Substitutions in an antibody Fv against a sensor histidine kinase

The target is a sensor histidine kinase from Oceanospirillaceae, possibly a single domain of it: MTGLQHLDIEALEELRDVMEDEFDCLIETFITDADKKLVALKAAIEANDPSEIGKVSHSFKGSCSNIGAPYLSDLCKISEDKGRNEDTTDIDVLYEQIKDEYHQVKNLLSEQLSQ

The starting Fv, with each chain numbered sequentially, is: VH: QVQLQQSGAELVKPGASVKLSCKASGYDITILAIYWVKQRPGQGLEWIGEIFPYNDETNFNEKFKSKATLTVDKSSSTAYMQLSSLTSEDSAVYYCTRYPSFAYWGQGTLVTVSA VL: DIQMTQSPASLSVSVGETVTITCRASENIYNSLAWYQQKQGKSPQLLVYAASKLADGVPSRFSGSGSGTQYSLKINSLQSEDFGSYYCQHDYYAPYTFGGGTKLEIK

Predicted structure:
């Protein structure tokens, strides 16, 4: 995916300015939600359940949009499409890509909390 | 102070359309998802759909997919919901609410559909 | 779609009693569960999110618990201002459906 960044820092800085005390809550809410979605996605893949893969991935994509994580959002979109099309070819590889990108995003978000 | 201020009550005829507004103050509608909820008199709550201002994507409860259209005007920090082909079943209070965790609710807009 | 089954539909209780309202999801929602209070003519107000986390400003007599498909809201030592309607909602994946509601009446 060309041009996609891990985290849209400019967008998050705008959010921090307007949300003040709520900003940490937003980040923690995203991390709590994403941790759950990653567990759920792995479970759906292990169960060979394309419908669940699609639904979880769609929700994960939405969460990424709420904190400005476009590359993770795009990976979740690909996973969503695979679930909807009942095409789980290479879904294990995609899951690892999603997990690795999430950890990158999570680390960057954690740096935002310490500021 | 964060507030979601909704437009005033609407009295409309069957078959018409109505456009409801939800204006944010205390922050700008630029990233965080806006949700819409329906409540018919004396009844429970129904989630209508969501819009992600970050990328303008929308998602709907299937029941409302052909009924509702969601948009955001970032320059005025206002979210809109248009309801089309109104019937008496559309008479309800409509709320807008914001990510995360549905913590912020507008005051509601009463729509009354009457011949 | 995830169905949320809330019970009971109504309760008539006295001030000082302990109340428990339950909500069952049709599938695992991974603690993605919120509780709301709604007073007559007012917007819903968030009480609990993530199944057990108390929203800011909510009295400690409110608590949420549960996991998987089974969740509960508990109100210890009921106060007169606690009457109204209560709703659960999941936010696991869309549509984010609500329970049918519980009307809490003070006896």
């Amino acid at each position: 995916m060309t041009g996609l960044q891990h985290l849209d820092i400019e967008a998050l800085e705008e959010l921090r300015d307007v949300m003040e005390d709520e900003f940490d809550c937003l980040i923690e809410t995203f991390i709590t939600d994403a941790d759950k979605k990653l567990v759920a996605l792995k479970a759906a893949i292990e169960a060979n359940d394309p419908s669940e893969i699609g639904k979880v991935s769609h929700s994960f994509k939405g969460s990424c949009s709420n904190i400005g994580a476009p590359y993770l959002s795009d990976l979740c979109k690909i996973s969503e499409d695979k679930g909807r099309n009942e095409d789980t070819t290479d879904i294990d590889v995609l899951y690892e890509q999603i997990k690795d990108e999430y950890h990158q995003v999570k680390n960057l978000l954690s740096e935002q909390l310490s500021q | 102070q964060v507030q979601l201020q909704q437009s005033g009550a609407e009295l409309v005829k069957p078959g018409a359309s109505v456009k409801l507004s939800c204006k944010a103050s205390g922050y700008d509608i630029t990233i965080l998802a806006i949700y819409w909820v329906k409540q018919r008199p004396g009844q429970g709550l129904e989630w209508i759909g969501e819009i992600f201002p970050y990328n303008d994507e929308t998602n709907f409860n299937e029941k409302f997919k052909s009924k509702a259209t969601l948009t955001v005007d970032k320059s005025s920090s206002t979210a809109y919901m248009q309801l089309s082909s109104l019937t008496s079943e559309d008479s309800a209070v409509y709320y807008c609410t914001r990510y995360p965790s549905f913590a912020y609710w507008g005051q509601g807009t009463l729509v009354t559909v009457s011949a | 779609d995830i169905q949320m089954t809330q019970s009971p539909a109504s309760l008539s209780v006295s001030v000082g009693e302990t109340v428990t309202i339950t909500c069952r999801a049709s599938e695992n929602i991974y603690n993605s569960l919120a509780w709301y209070q709604q007073k007559q003519g007012k917007s819903p107000q968030l009480l609990v999110y993530a199944a057990s986390k108390l929203a800011d400003g909510v009295p400690s007599r409110f608590s949420g618990s549960g996991s998987g498909t089974q969740y509960s809201l508990k109100i210890n030592s009921l106060q007169s201002e606690d009457f109204g309607s209560y709703y659960c909602q999941h936010d696991y994946y869309a549509p984010y459906t609500f329970g049918g509601g519980t009307k809490l009446e003070i006896k």

All structures here, and all judgements of whether a change strengthens, weakens or preserves binding, are computed rather than measured.

Trial 1 makes light-chain p.Tyr93Lys in the starting design, which serves as the reference, meaning the best design so far. Tyr93 lies in CDR-L3 and rests against Lys55 on a target helix. Evaluated with this substitution, the Fv is predicted to be a far looser binder than the reference. The variant cannot be placed reliably on the target, so there are no new contacts to inspect. A plausible reading is that a long, flexible side chain fits this spot poorly, and a positive charge beside the target's lysine may add to the difficulty.

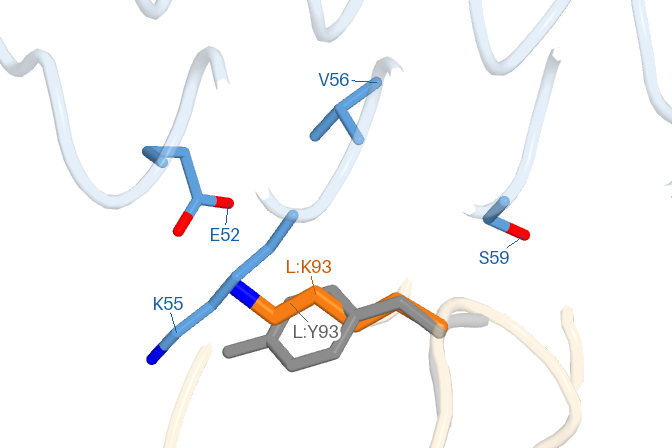
Light-chain p.Tyr93Lys, laid onto the reference pose near target Glu52, Lys55, Val56 and Ser59, with the old side chain in gray, the new one in orange and target residues in blue. Throughout, dashed lines are the polar contacts of just the one model drawn; some don't hold up in repeat predictions, and the text doesn't count them.

Trial 2 is heavy-chain p.Ala33Leu, in CDR-H1, where the alanine's backbone forms a hydrogen bond with target Asn66. Set against the reference, the prediction comes out far worse. No dependable binding mode emerges. Leucine has the same backbone groups as alanine, so the likely trouble is size: a backbone hydrogen bond needs a close approach, which a bulkier side chain could prevent.

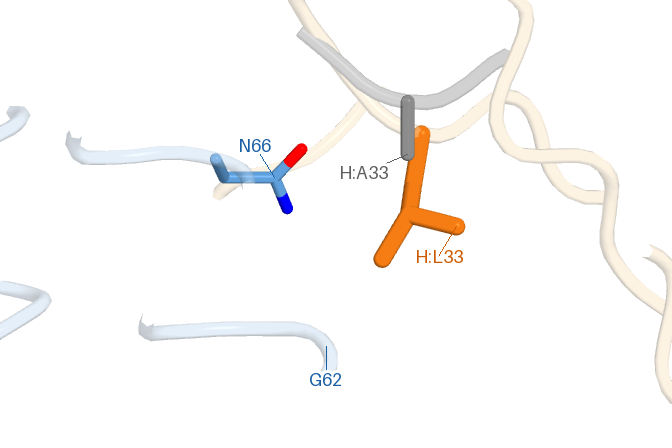
Heavy-chain p.Ala33Leu, shown with target Gly62 and Asn66.

Trial 3 takes up light-chain p.Tyr92Gln. This CDR-L3 tyrosine lies against target Ala40, and its backbone makes hydrogen bonds to target Lys37 and Ser59. The computed verdict: a much worse binder. Its position on the target is uncertain. Glutamine could in principle keep the backbone bonds, which suggests that the ring matters too, perhaps by covering the target surface and steadying the loop.

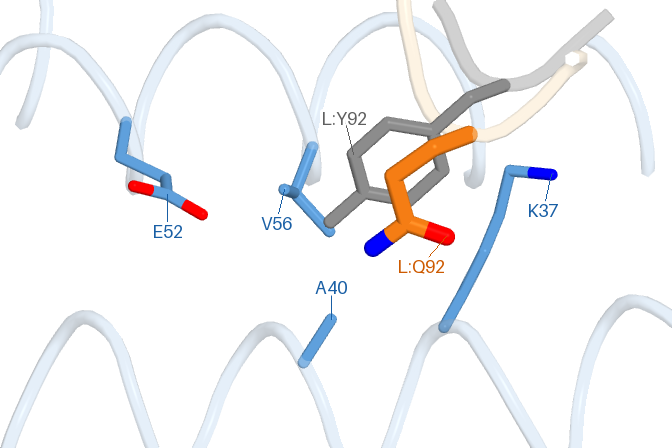
Light-chain p.Tyr92Gln, with target Lys37, Ala40, Glu52 and Val56.

Trial 4 introduces heavy-chain p.Pro100Arg in CDR-H3. The proline sits against Leu26 and Thr29 of a target helix. This variant is flagged as probably far looser than the reference, and the modelling finds no convincing complex. Proline offers a compact nonpolar surface and restricts the backbone. Arginine gives up both features and brings a large charged group to a leucine-containing patch, and any of these changes could be responsible.

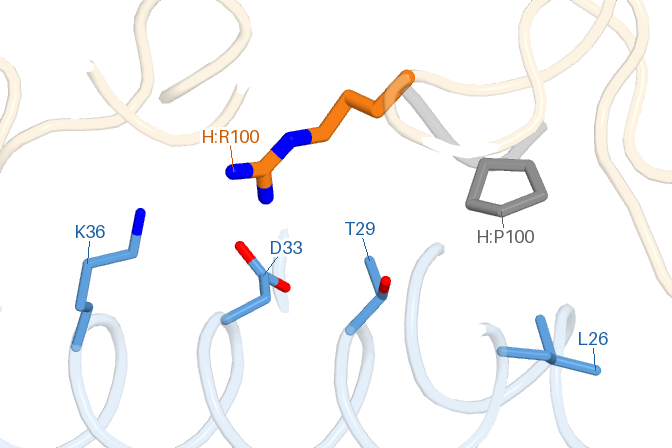
Heavy-chain p.Pro100Arg, laid onto the reference pose beside target Leu26, Thr29, Asp33 and Lys36.

Trial 5 concerns heavy-chain p.Tyr35Ile, at a CDR-H1 residue that only grazes target Asn66. The resulting Fv is expected to bind much more loosely than the reference. It has no well-defined placement, and so light a contact does not explain the loss. This position commonly lies near the junction of the two variable domains, so the tyrosine may support the shape of the binding site in a way that a shorter, branched isoleucine cannot.

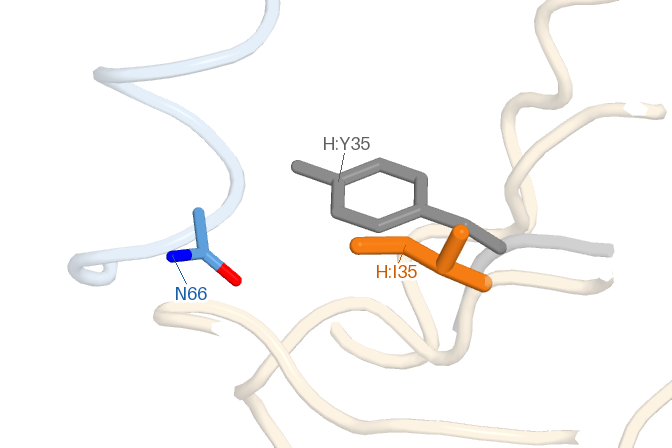
Heavy-chain p.Tyr35Ile, shown with target Asn66.

Trial 6 makes light-chain p.Tyr93Arg, replacing the tyrosine that leans on target Lys55. Compared with the reference, it is computed to be far worse. The complex is too uncertain for its contacts to be read. Arginine has a flat end group that can sometimes stand in for a ring, but it shares lysine's length and positive charge, and it seems to suit this site no better.

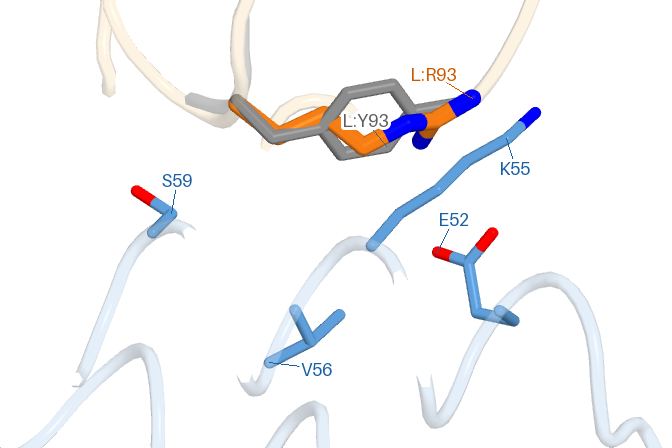
Light-chain p.Tyr93Arg, overlaid on the reference pose with target Glu52, Lys55, Val56 and Ser59.

Trial 7 puts an uncharged residue opposite the same target Lys55, through light-chain p.Tyr93Leu. The prediction: a much worse binder. No trustworthy arrangement of the two proteins is found. Charge repulsion therefore cannot be the whole story at this position, and hydrophobicity alone is not enough. Shape or hydrogen-bonding ability may matter, since leucine has neither the tyrosine's flat ring nor any polar group.

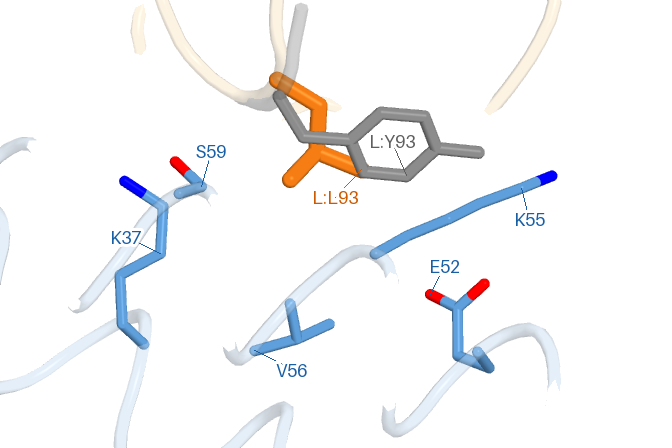
Light-chain p.Tyr93Leu among target Lys37, Glu52, Lys55, Val56 and Ser59.

Trial 8 is heavy-chain p.Tyr104Asn, at the end of CDR-H3. The tyrosine lies against target Glu22 and forms a hydrogen bond with it. This one registers as probably tighter than the reference. Asn104 only brushes Glu22, and elsewhere the backbone hydrogen bond from light-chain Tyr30 to target Lys36 disappears. These losses do not account for the gain. One possibility is that a smaller side chain leaves more room for Glu22, which forms a salt bridge with heavy-chain Arg98. The substitution is carried forward, and this design becomes the reference.

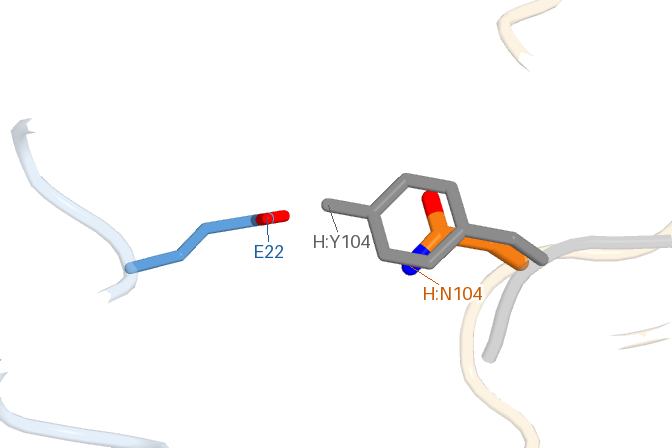
Heavy-chain p.Tyr104Asn, shown with target Glu22.

Trial 9 tests light-chain p.Tyr93Lys on the new reference, where Tyr93 still rests against target Lys55. With lysine in place, the Fv is predicted to bind far more loosely than the reference. It again lacks a credible position on the target. Seeing the same result in both backgrounds suggests that the mismatch is local to this light-chain site and is not relieved by heavy-chain Asn104.

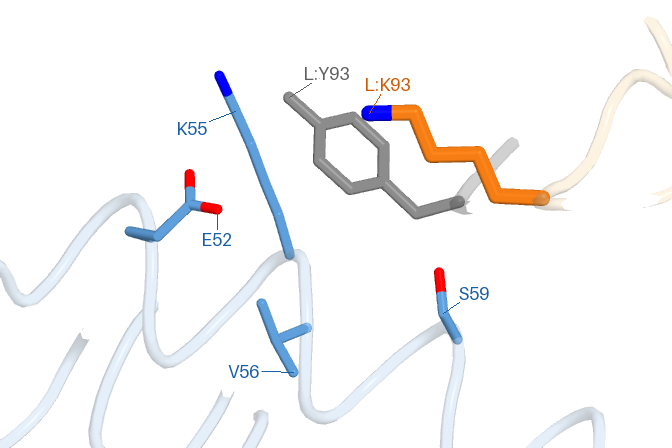
Light-chain p.Tyr93Lys, with target Glu52, Lys55, Val56 and Ser59.

Trial 10 makes heavy-chain p.Tyr99Lys. This CDR-H3 tyrosine contacts both Leu26 and Asn66 of the target, bridging separate helices. Next to the reference, the computed result is far worse. The modelling does not settle on a complex. A broad ring is well suited to lying between a nonpolar leucine and an amide, whereas lysine would probably fill the space poorly and carry a charge into a partly buried site.

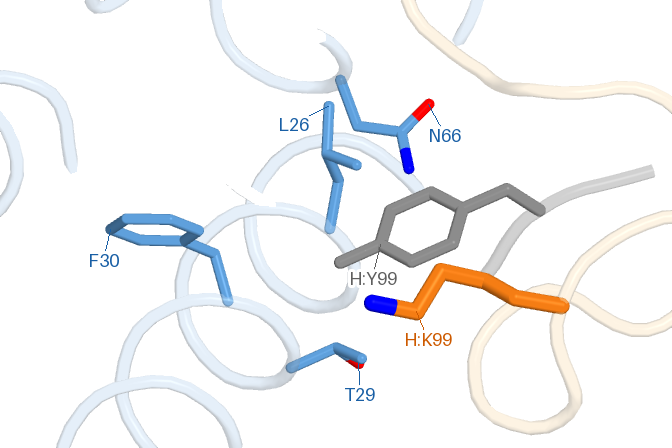
Heavy-chain p.Tyr99Lys, laid onto the reference pose near target Leu26, Thr29, Phe30 and Asn66.

Trial 11 turns to CDR-H2 with heavy-chain p.Phe52Leu. The phenylalanine covers target Gly62, Ser65 and Asn66. The predicted result: essentially no change in binding. Leu52 keeps only the contact with Gly62, but neighboring heavy-chain Pro53 now meets Ser65 and Asn66. Heavy-chain Ile31 loses touch with target Ala11 and Asn66, heavy-chain Leu32 leaves target Leu26, and heavy-chain Glu57 comes near the like-charged target Glu80. Leucine apparently retains enough nonpolar bulk for the loop to readjust and make up the difference. The reference keeps Phe52.

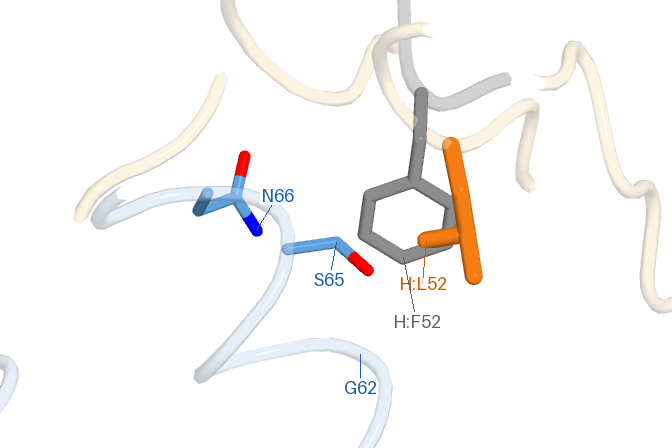
Heavy-chain p.Phe52Leu, with target Gly62, Ser65 and Asn66.

Trial 12 introduces heavy-chain p.Thr30Asp in CDR-H1, where the threonine makes only marginal contact with target Glu14. The variant is probably indistinguishable from the reference in modelled binding. Asp30 now places a negative charge near that glutamate. Such a pairing is usually unfavorable, but at the rim of an interface water can screen the charges and side chains can turn away, which may be why it costs so little. Thr30 is retained.

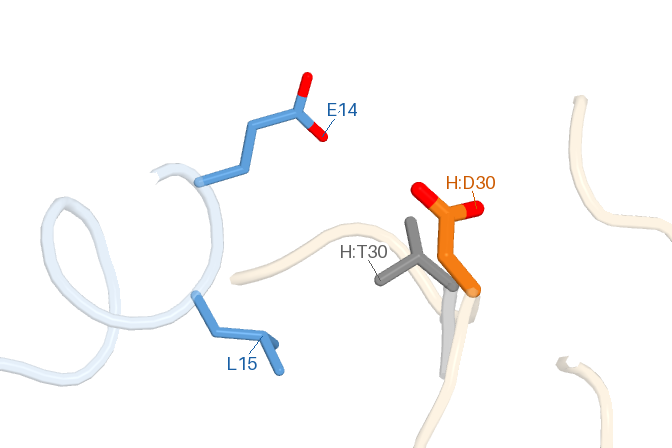
Heavy-chain p.Thr30Asp beside target Glu14 and Leu15.

Trial 13 makes light-chain p.Tyr93Asn, exchanging the ring that lies against target Lys55 for a short amide. The resulting Fv is predicted to be a tighter binder than the reference. Asn93 nestles against target His58 and Ser59 and forms a hydrogen bond to the backbone of Ser59. The whole binder shifts on the target, with effects as far away as CDR-H1. Heavy-chain Tyr27 moves from target Val18 to Leu15, heavy-chain Ile31 gains target Asp8 and Leu12 while leaving Asn66, and heavy-chain Leu32 releases target Met19.

The likely explanation is that asparagine is both compact and polar enough to bond close to the helix. Lysine and arginine are longer and charged, and leucine, though similar in size, cannot make a side-chain hydrogen bond. Some of the gain may come from the shifted contacts, and asparagine is tested here only together with heavy-chain Asn104. The reference now carries both substitutions.

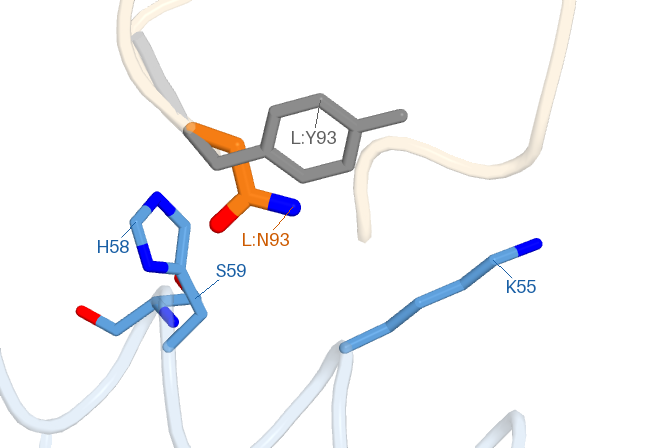
Light-chain p.Tyr93Asn with target Lys55, His58 and Ser59, the earlier binder overlaid on the variant's pose.

Trial 14 is heavy-chain p.Glu50Arg, at the start of CDR-H2, where the glutamate is just within reach of target Asn66. Relative to the reference, the prediction is far worse. No reliable complex is obtained, and the faint original contact says little about why. Arginine reverses the charge and adds length, so it may crowd the residues around Asn66 or disturb the antibody's own packing.

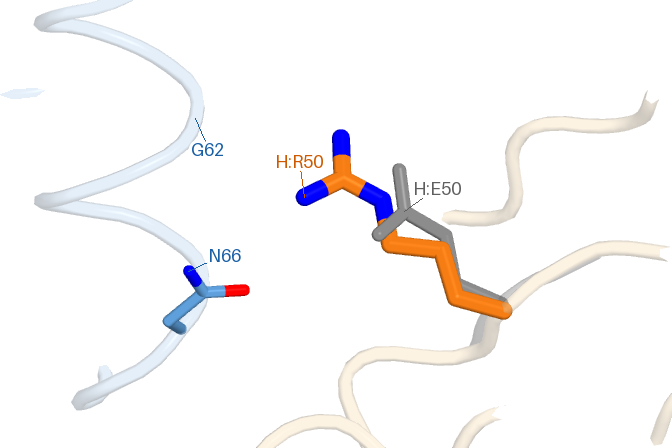
Heavy-chain p.Glu50Arg, laid onto the reference pose with target Gly62 and Asn66.

Trial 15 makes heavy-chain p.Phe52Gly. In the current reference, the phenylalanine lies against target Ser65 and Asn66. The computed outcome: a much worse binder. The Fv can no longer be positioned with any assurance. Since leucine is tolerated here in the previous reference, the requirement seems to be nonpolar bulk more than aromaticity. Glycine removes the side chain altogether and may also loosen the loop.

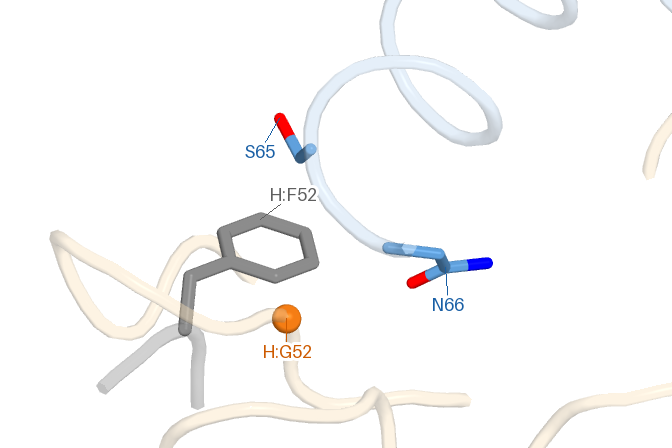
Heavy-chain p.Phe52Gly, shown with target Ser65 and Asn66.

The best design overall is the one from trial 13, with heavy-chain p.Tyr104Asn + light-chain p.Tyr93Asn. It is predicted to bind far better than the starting Fv, and its modelled interface is well defined.

Its sequence is: VH: QVQLQQSGAELVKPGASVKLSCKASGYDITILAIYWVKQRPGQGLEWIGEIFPYNDETNFNEKFKSKATLTVDKSSSTAYMQLSSLTSEDSAVYYCTRYPSFANWGQGTLVTVSA VL: DIQMTQSPASLSVSVGETVTITCRASENIYNSLAWYQQKQGKSPQLLVYAASKLADGVPSRFSGSGSGTQYSLKINSLQSEDFGSYYCQHDYNAPYTFGGGTKLEIK

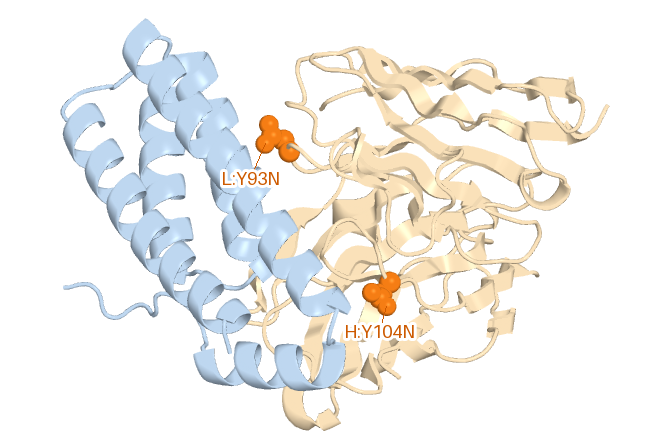
The whole final complex, with the target in pale blue, the binder in pale orange and the side chains that differ from the start as orange spheres.

The predictions favor a binder that closely surrounds target Asn66 and the neighboring Leu26. In the heavy chain, that means a small residue at position 33, where the backbone bonds to Asn66, and tyrosine at 35, which also forms a hydrogen bond with Asn66 in the final model. It also means a sizeable nonpolar side chain at 52, with tyrosine at 99 and proline at 100 against Leu26. Heavy-chain Tyr27, Ile31 and Leu32 cover the patch around target Leu15, and heavy-chain Arg98 pairs with target Glu22, although these roles rest on modelled contacts alone. At heavy-chain 104, asparagine is preferred to tyrosine.

In the light chain, the predictions favor keeping Tyr92 against target Lys37 and Ser59, and placing a short, neutral, polar side chain at 93 that can reach the backbone of Ser59. The final model adds a salt bridge from light-chain Glu27 to target Lys55. The predictions disfavor lysine, arginine or leucine at light-chain 93, glutamine at light-chain 92, and long positive side chains at heavy-chain 50, 99 and 100. They also count against added bulk at heavy-chain 33, isoleucine at heavy-chain 35 and removal of the side chain at heavy-chain 52.